A single tryptophan stands out on this patch of shikimate kinase, an actinomycete enzyme of the pathway that leads to aromatic amino acids. It sits in a loop, and the rest of the site combines helical surface with other loops, one of them rich in proline and aspartate.

The target sequence is: MTLVWVTGNSGAGKSAVCELLKHRGYEAIDADWEGYNHWVDRISGERVSDPPDPVPPGWLNRFGWTIDRAEVLALATRAADRTVFLCGSVENEDEVRDLFDVLICLVVDTPTLRSRLANRTTNSFGAHPEELAAALRDNDTAESTYRPLGATIVDSTRPLAVVTDEVLAASGGSRGGRGLGVDDPGQRRPEQGQEDG

The starting design, a 79-residue minibinder, is: QINLRLHEYPTVPALLILLIDFLVDARDALVGARRRNASAGGTEPSPEVRRIAGDIREIKEQTAQLERDNPAEFEAMRQ

Folding the sequences together gives this model.
Amino acid sequence: MTLVWVTGNSGAGKSAVCELLKHRGYEAIDADWEGYNHWVDRISGERVSDPPDPVPPGWLNRFGWTIDRAEVLALATRAADRTVFLCGSVENEDEVRDLFDVLICLVVDTPTLRSRLANRTTNSFGAHPEELAAALRDNDTAESTYRPLGATIVDSTRPLAVVTDEVLAASGGSRGGRGLGVDDPGQRRPEQGQEDG
Amino acid sequence: QINLRLHEYPTVPALLILLIDFLVDARDALVGARRRNASAGGTEPSPEVRRIAGDIREIKEQTAQLERDNPAEFEAMRQ
């Protein structure tokens, strides 16, 4: 029985992998969309409401996108009888990481991420070039963050079905070997912390 | 919007991938719209929130229809 953390930076495909896992009949949970992740005041530790849109200046300096350890413990109990995938990214990952049996980090090479985000921009209109550049820089640190943690690194430049197959393969065996993991413990999405997908 | 290039995706897996992309984009847009409405003091869904919620329902319905029309392909995916 396995509790699996599927993580990566914005644009790495976490939500898309989560949705395809669900369509394949697996228990997969999008932490951002299904109410597990929330904003906390870094000073008081209390939960706060979502920011306005656009996000006010200084919001990300004061508030963090986090998950409660008790909620992850409850998921681990549910994972006793079947594999559960929790998909997301939180700044307090180090407080809950020990509760997962498998860590998986989705990574995307810079050219592929640029194409994905530019395509969204064209179809959705409104993404700013500086936002694209920031997303590309944040992506470059994901692998170096998770590799020392023993995470399995999954190349998300490939078709979604292939990526999802690799996530499933990694979840079926606890990978104790040299993972290509990258830790990103402080990374927050620049916007209101909504799922990128 | 979501039916723009459907005739260019001749396989069920390709069409599913497209629908997932639209769903992910629509869910992201809904979060932003809800936050804008709440910041303006709204307690009822705005026209923008209602439109995007409708888009999400339509995407989910098209995905469900795709599954109903192609049961063998979806069963193979569950292996």
């Amino acid at each position: 029985m396995t509790l699996v953390w599927v993580t990566g930076n914005s644009g790495a495909g976490k939500s898309a992998v989560c949705e395809l896992l669900k369509h394949r009949g697996y228990e997969a949970i999008d932490a951002d969309w299904e109410g597990y992740n929330h904003w906390v005041d870094r000073i008081s530790g209390e939960r706060v409401s979502d920011p306005p849109d656009p996000v006010p200046p200084g919001w990300l300096n004061r508030f963090g996108w986090t998950i409660d350890r008790a909620e992850v413990l409850a998921l681990a109990t549910r994972a006793a009888d079947r594999t559960v995938f929790l998909c997301g990214s939180v700044e307090n990952e180090d407080e809950v990481r020990d509760l997962f049996d498998v860590l998986i980090c989705l990574v995307v090479d810079t050219p592929t991420l640029r194409s994905r985000l530019a395509n969204r921009t064209t179809n959705s209109f409104g993404a700013h070039p500086e936002e694209l550049a920031a997303a590309l820089r944040d992506n470059d640190t994901a692998e170096s963050t998770y590799r020392p943690l023993g995470a399995t690194i999954v190349d998300s430049t490939r078709p979604l079905a292939v990526v999802t197959d690799e996530v499933l393969a990694a979840s079926g065996g606890s990978r104790g070997g040299r993972g290509l993991g990258v830790d990103d413990p402080g990374q927050r999405r620049p916007e209101q912390g909504q799922e990128d997908g | 919007q979501i039916n723009l290039r459907l005739h260019e995706y001749p396989t069920v897996p390709a069409l599913l991938i497209l629908l997932i992309d639209f769903l992910v984009d629509a869910r992201d847009a809904l979060v932003g719209a809800r936050r804008r409405n709440a910041s303006a003091g709204g307690t009822e869904p705005s026209p923008e929130v209602r439109r995007i919620a409708g888009d999400i329902r339509e995407i989910k319905e098209q995905t469900a229809q795709l599954e109903r029309d192609n049961p063998a392909e979806f069963e193979a995916m569950r292996q």

All the structures and effects described here come from computation, and none has been checked by experiment. Each variant is built on the best design so far, called the template, and compared with it. At the outset, the binder cannot be placed on the target with any confidence.

Asp28→Gly, in the binder's first helix, scores below the starting design. Glycine removes a negative charge and tends to loosen a helix, which may matter here. Neither version has a reliable placement, so no contact can be blamed, and Asp28 stays.

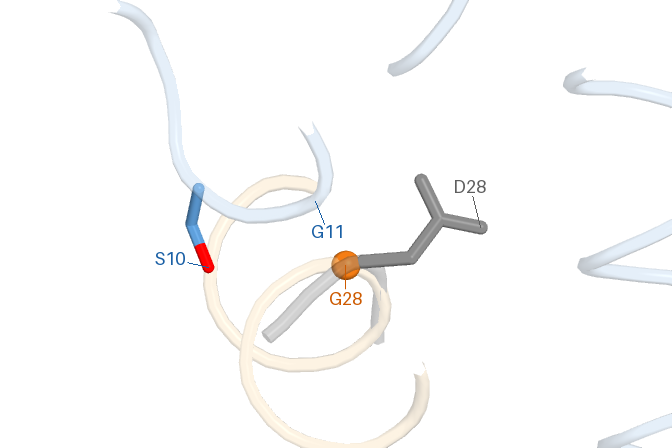
Asp28→Gly near target Ser10 and Gly11, with the old binder laid onto the new pose; in the close-ups, the old side chain is gray, the new one orange and the target's residues blue. These views use one predicted model apiece and draw its polar contacts as dashes; the text follows the consensus of the predictions, so the two can differ.

Arg36→Met, farther along the same helix, is predicted to bind worse. Methionine keeps much of arginine's length but gives up its charge and hydrogen bond donors. The binding mode remains unresolved, leaving the cause open, and the arginine is retained.

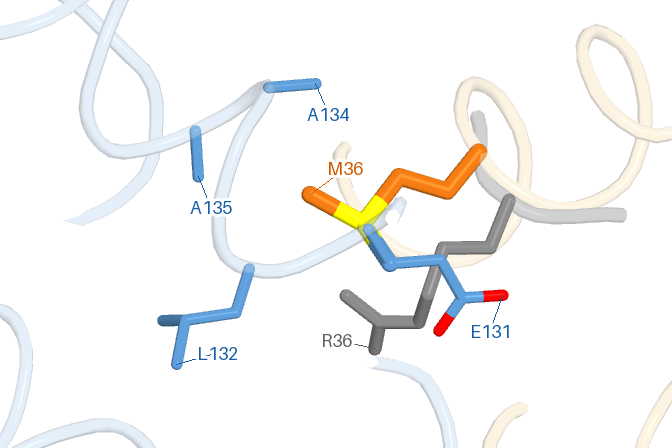
Arg36→Met with target Glu131, Leu132, Ala134 and Ala135, the old binder laid onto the new pose.

Next door, Arg35→Thr is a predicted loss. A long, positive side chain becomes a short, branched one that is less comfortable in a helix. With no trustworthy pose before or after, the effect cannot be traced to the interface. The starting design remains the template.

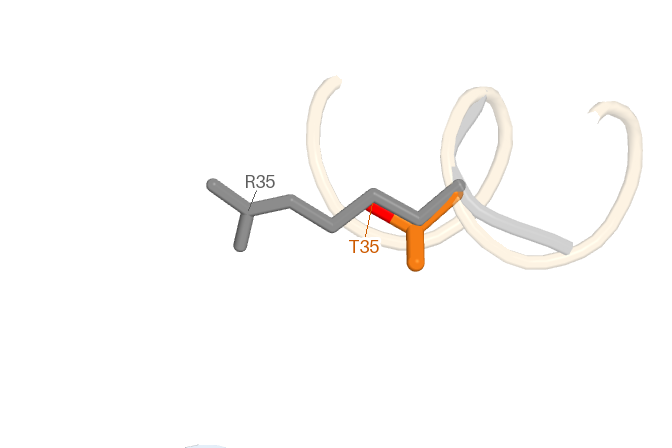
Arg35→Thr, with the old binder laid onto the new pose and no target residue close enough to draw.

Ile17→Val is expected to enhance affinity. The binder now settles into a defined position, with Val17, in its first helix, resting against the target's Leu160. Valine is isoleucine minus one methylene group, so the slightly smaller side chain may fit this hydrophobic spot more easily, although there is no reliable earlier pose for comparison. This variant becomes the template.

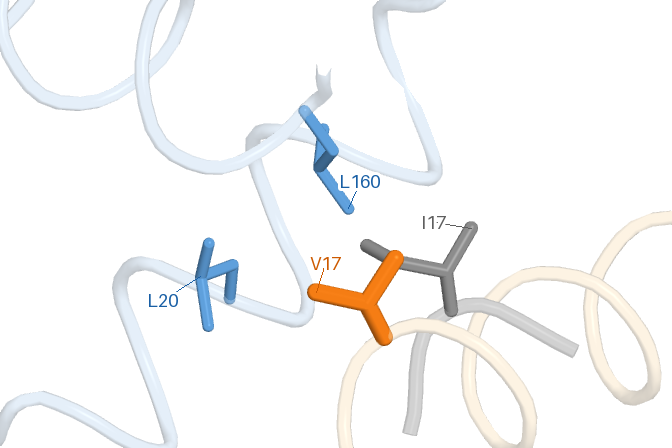
Ile17→Val with target Leu20 and Leu160.

The combination of Ile20→Glu, Leu23→Ile and Arg78→His scores far below that template, and the defined pose dissolves. Binder Ile20 had been nestled among the target's Ala16, Glu19, Leu20, His23 and Leu160. Binder Leu23 lay against target Glu19, and Arg78, in the third helix, against target Arg24 and Gly25. A carboxylate in a largely nonpolar patch, beside another glutamate, is a plausible culprit, but the three mutations cannot be separated. None is kept.

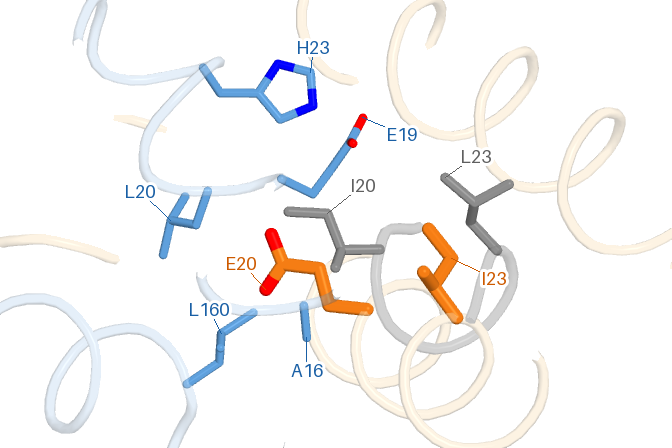
Ile20→Glu and Leu23→Ile with target Ala16, Glu19, Leu20, His23 and Leu160.

Leu16→Asn, Ile20→Leu and Arg35→Gln together bring a large predicted loss, again leaving no dependable pose. In the template, binder Leu16 covers the target's Leu20 and His23, while Arg35 only grazes target Glu131. Asparagine makes a greasy contact polar, and leucine changes the branching of the side chain at the center of that patch. Either could disturb the fit, and a role for the lost arginine cannot be excluded. The template is unchanged.

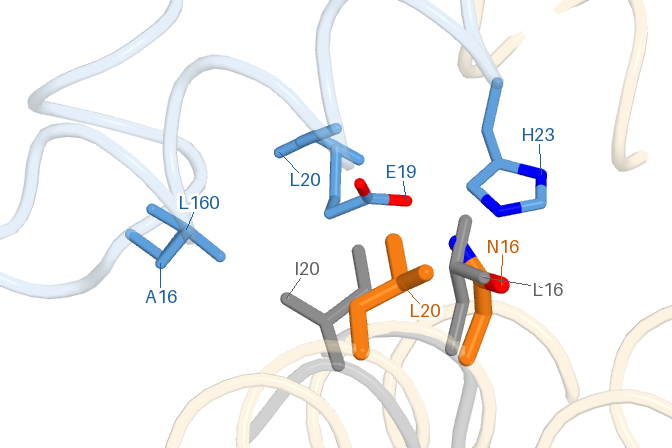
Ile20→Leu and Leu16→Asn with target Ala16, Glu19, Leu20, His23 and Leu160, the variant laid onto the earlier design's pose.

Leu15→Lys, in the first helix, is predicted to bind far better. Neither side chain makes a lasting contact with the target, but the binder shifts. Its Arg35 now donates hydrogen bonds to the backbone of target Pro51 and Pro52, while its Leu16 leaves target Leu20 and its Arg78 leaves target Gly25. The benefit appears to be indirect: replacing a hydrophobic side chain with a charged one may favor this placement over competing ones. Lys15 joins Val17 in the template.

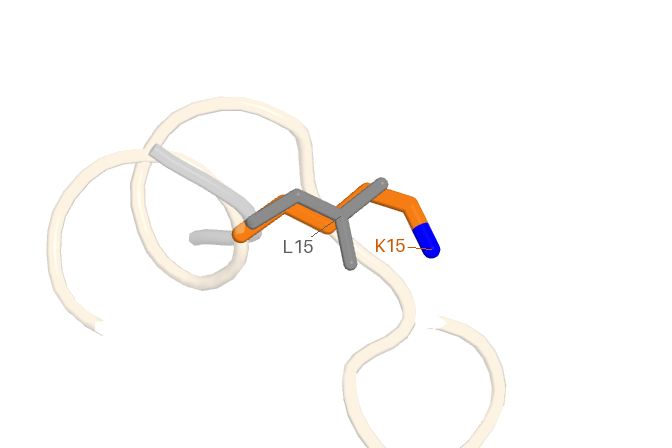
Leu15→Lys, with no target residue close enough to draw.

A variant carrying Leu23→Ile, Val31→Ala and Arg35→Gln is expected to reduce affinity sharply. Binder Ile23 still meets target Glu19, but Ala31 lacks valine's faint contact with target Trp33. The biggest visible change is at position 35. Arginine had hydrogen bonded to the target's proline loop, leaned on its Asp53 and formed a salt bridge with its Glu131, whereas glutamine merely brushes the loop. The pose moves and binder Arg78 regains target Gly25. Suspicion falls on position 35, though this variant does not isolate it, and all three mutations are dropped.

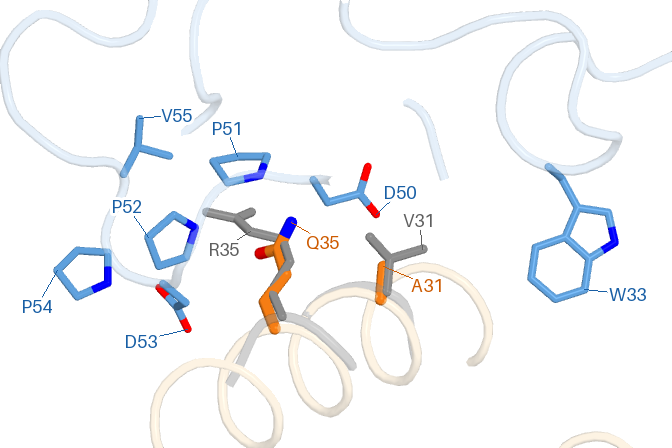
Arg35→Gln and Val31→Ala with target Trp33 and the stretch from Asp50 to Val55.

Arg27→His, on its own, scores far below the template. Binder Arg27, midway along the first helix, forms a salt bridge with target Glu19 and lies against target Trp33. Arginine suits that pair well, since its flat, positive tip can pair with a carboxylate and rest on an aromatic ring. Histidine is shorter and mostly neutral, and with it the binder can no longer be placed reliably. Arg27 stays, and looks like an anchor.

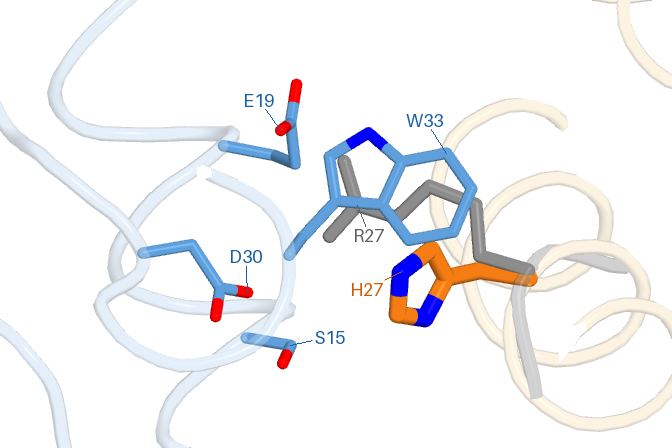
Arg27→His with target Ser15, Glu19, Asp30 and Trp33, the variant laid onto the earlier design's pose.

Ser39→Gln leaves predicted binding about where it was. Both residues hydrogen bond to the backbone of target Asp53, and glutamine also reaches target Pro52. The added contact brings no evident benefit, perhaps because ordering a longer side chain has its own cost. The template keeps serine.

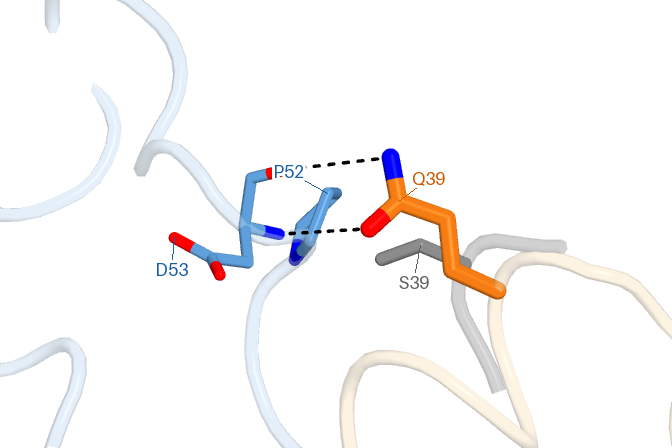
Ser39→Gln with target Pro52 and Asp53.

With Arg35→Ile, the result is a large predicted loss. Isoleucine still sits against the target's Pro52 and Asp53, but it cannot supply the backbone hydrogen bonds or the salt bridge to target Glu131. This single mutation suggests that filling the space is not enough, and that arginine's polar tip is what counts. It is not adopted.

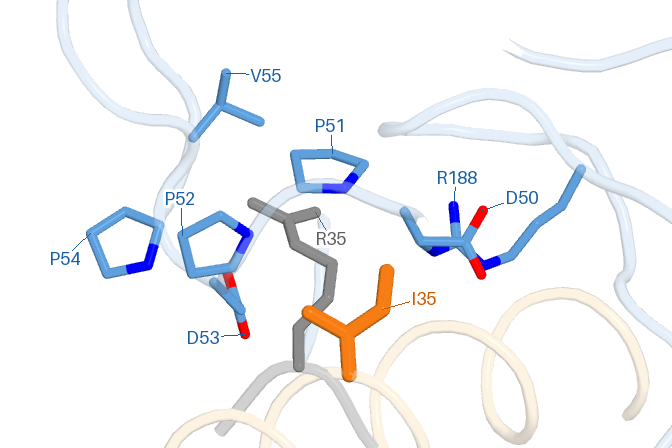
Arg35→Ile with target Asp50 through Val55 and Arg188.

Leu16→Arg, Val31→Ile and Ile56→Val, made together, are predicted to bind much worse, and the placement becomes uncertain. Binder Leu16 had rested on target His23 and Val31 had just skimmed target Trp33, while Ile56, in the second helix, had no persistent target contact. A bulky charge at position 16, crowding at 31 or altered packing within the binder could each contribute. The template stands.

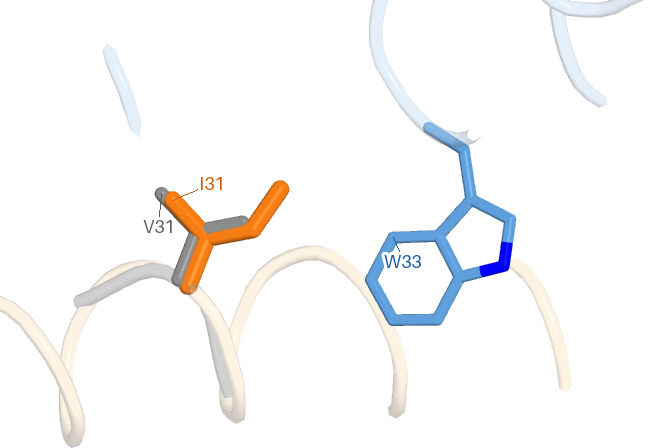
Val31→Ile with target Trp33, the variant laid onto the earlier design's pose.

The set Leu23→Asn, Arg35→Tyr and Arg78→Asp also scores far below the template, with no credible pose. It alters the binder's contacts with target Glu19, the proline loop and Arg24 all at once. Aspartate might seem a natural partner for the target's Arg24, but any benefit is hidden in a variant that also gives up Arg35. The set is discarded.

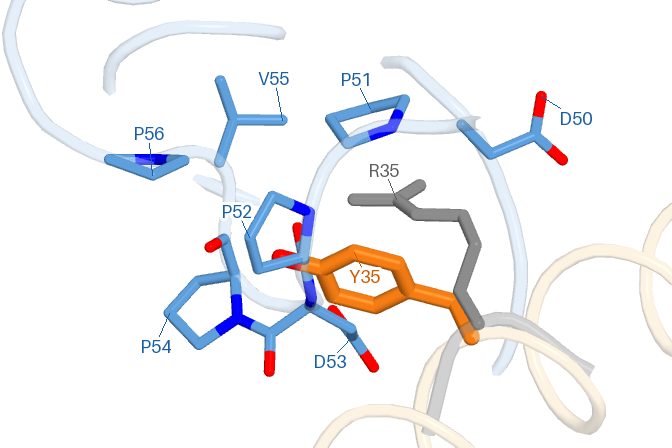
Arg35→Tyr with target Asp50 through Pro56, the variant laid onto the earlier design's pose.

Reversing a charge with Arg35→Glu is expected to reduce affinity greatly. Glutamate holds no stable contact with the target, and the binder shifts, returning its Arg78 to target Gly25. A carboxylate cannot donate hydrogen bonds to backbone carbonyls and is probably repelled by the target's Asp50 and Asp53. Arginine stays, and every replacement tried here fits the idea that this loop calls for a long, positive donor.

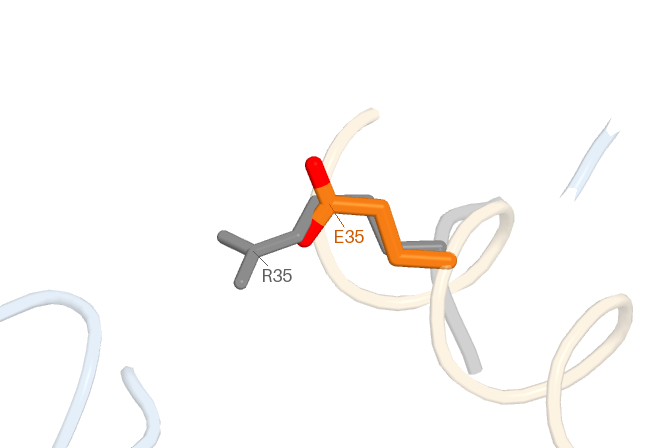
Arg35→Glu, with the old binder laid onto the new pose and no target residue close enough to draw.

Leu23→Lys gives a predicted loss. Lysine keeps leucine's contact with target Glu19 and even adds a salt bridge, so the contacts alone do not explain the result. One possibility is that a second positive charge adds little where binder Arg27 already pairs with that glutamate, while leucine packs better. Leu23 is retained.

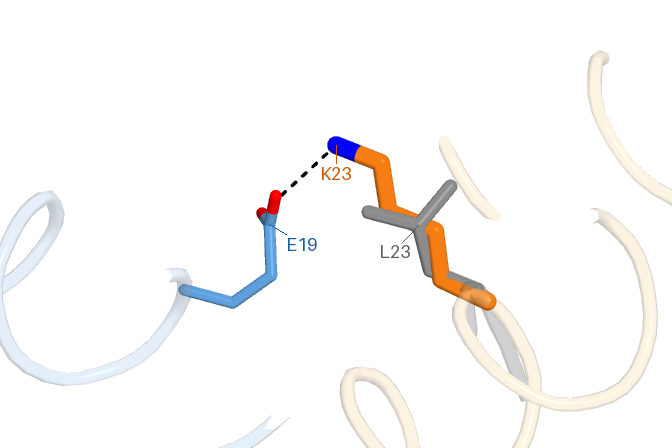
Leu23→Lys with target Glu19.

Leu18→Tyr, Asp21→Glu and Phe22→Gln together score above the template. None of these first-helix positions touches the target consistently, before or after, and the one change in contacts is that binder Ile20 lets go of target Leu160. The interface therefore offers no clear explanation. Glutamate favors helices more than aspartate does, and the set reduces hydrophobicity, so the effect may lie within the binder. No single mutation can take the credit, and all three enter the template.

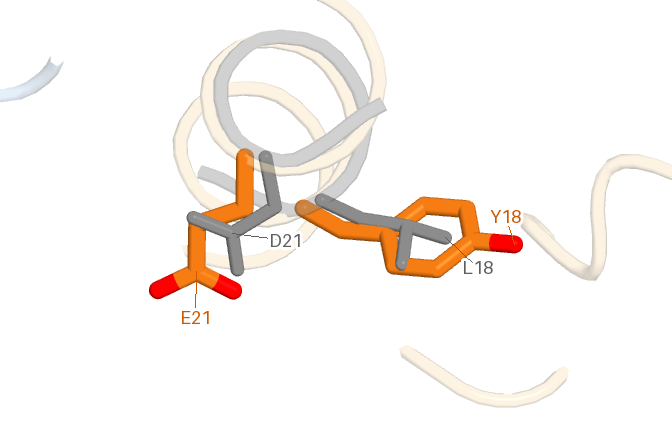
Asp21→Glu and Leu18→Tyr, with no target residue close enough to draw.

Asp28→Glu scores about level with the new template. Aspartate makes only glancing contact with the target's Arg120 and Asn123. Glutamate, in a shifted pose, just skims Arg120, so its extra reach yields no salt bridge. Asp28 remains.

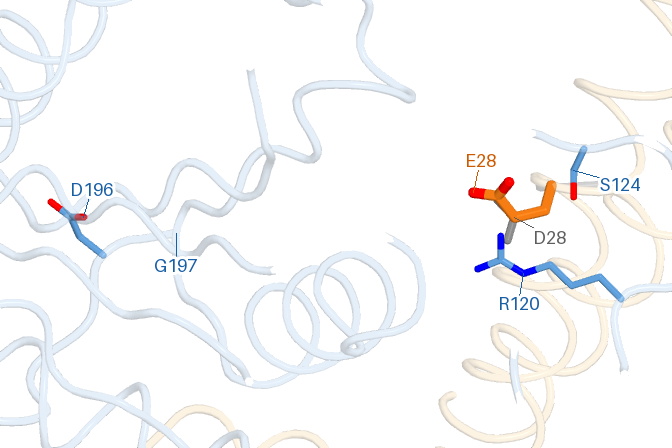
Asp28→Glu with target Arg120, Ser124, Asp196 and Gly197.

Asp28→Asn is likewise predicted to bind about as well as the template. The neutral amide settles against target Ser124 in place of aspartate's faint contacts. In this template, the negative charge at position 28 seems dispensable, but removing it offers no advantage and the mutation is left out.

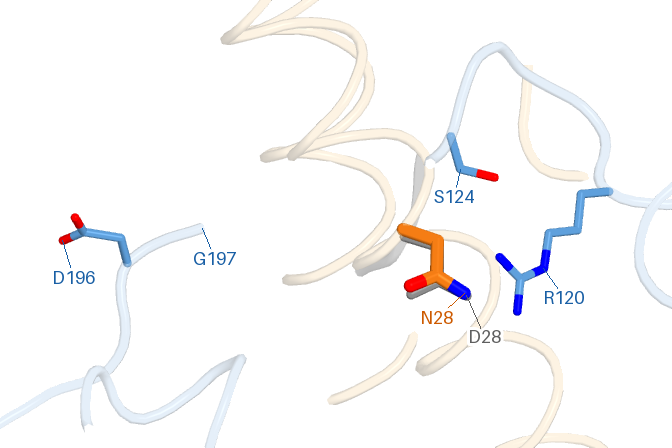
Asp28→Asn with target Arg120, Ser124, Asp196 and Gly197.

The best design overall carries Leu15→Lys, Ile17→Val, Leu18→Tyr, Asp21→Glu and Phe22→Gln. It is predicted to bind far better than the start, and its interface is modelled with confidence.

Its sequence is: QINLRLHEYPTVPAKLVYLIEQLVDARDALVGARRRNASAGGTEPSPEVRRIAGDIREIKEQTAQLERDNPAEFEAMRQ

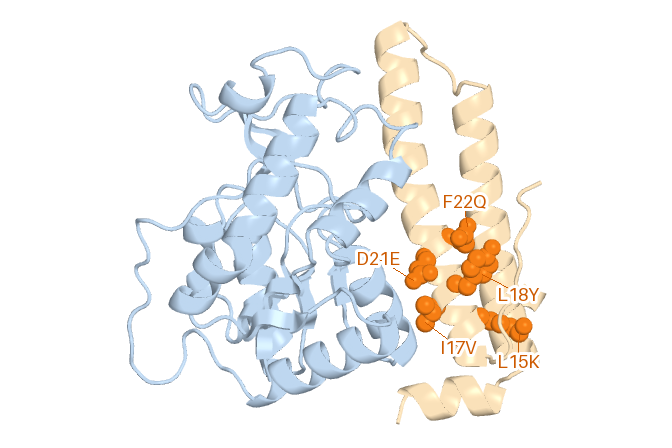
The final complex, with the target in pale blue, the binder in pale orange and the side chains that differ from the start as orange spheres.

For this target, the predictions favor one long binder helix that is hydrophobic at one end and rich in arginine at the other. At the hydrophobic end, binder Leu16 meets target His23, Val17 meets Leu160, Ile20 covers Ala16, Glu19, Leu20 and His23, Leu23 lies on Glu19, and Val24 on Ser15 and Ala16. Aliphatic side chains suit this stretch, with valine preferred to isoleucine at 17 and leucine to lysine at 23. The evidence at 16 and 20 comes only from combined mutations, and position 24 is untested.

The clearest preferences are for arginine at binder position 27, linking target Glu19 and Trp33, and at 35, lying along target Asp50 and Asp53 and hydrogen bonding to the backbone of Pro51 and Pro52. Binder Arg36 adds a salt bridge to target Asp53 and a hydrogen bond to the backbone of Thr122, while Arg78 rests on target Arg24 and Gly25. Binder position 39 accepts serine or glutamine, and 28 accepts aspartate, glutamate or asparagine. Away from the contact face, the predictions favor lysine at 15 and, as a group, tyrosine, glutamate and glutamine at 18, 21 and 22. They argue against histidine at 27, neutral or acidic replacements at 35, and, more tentatively, polar side chains in the hydrophobic patch.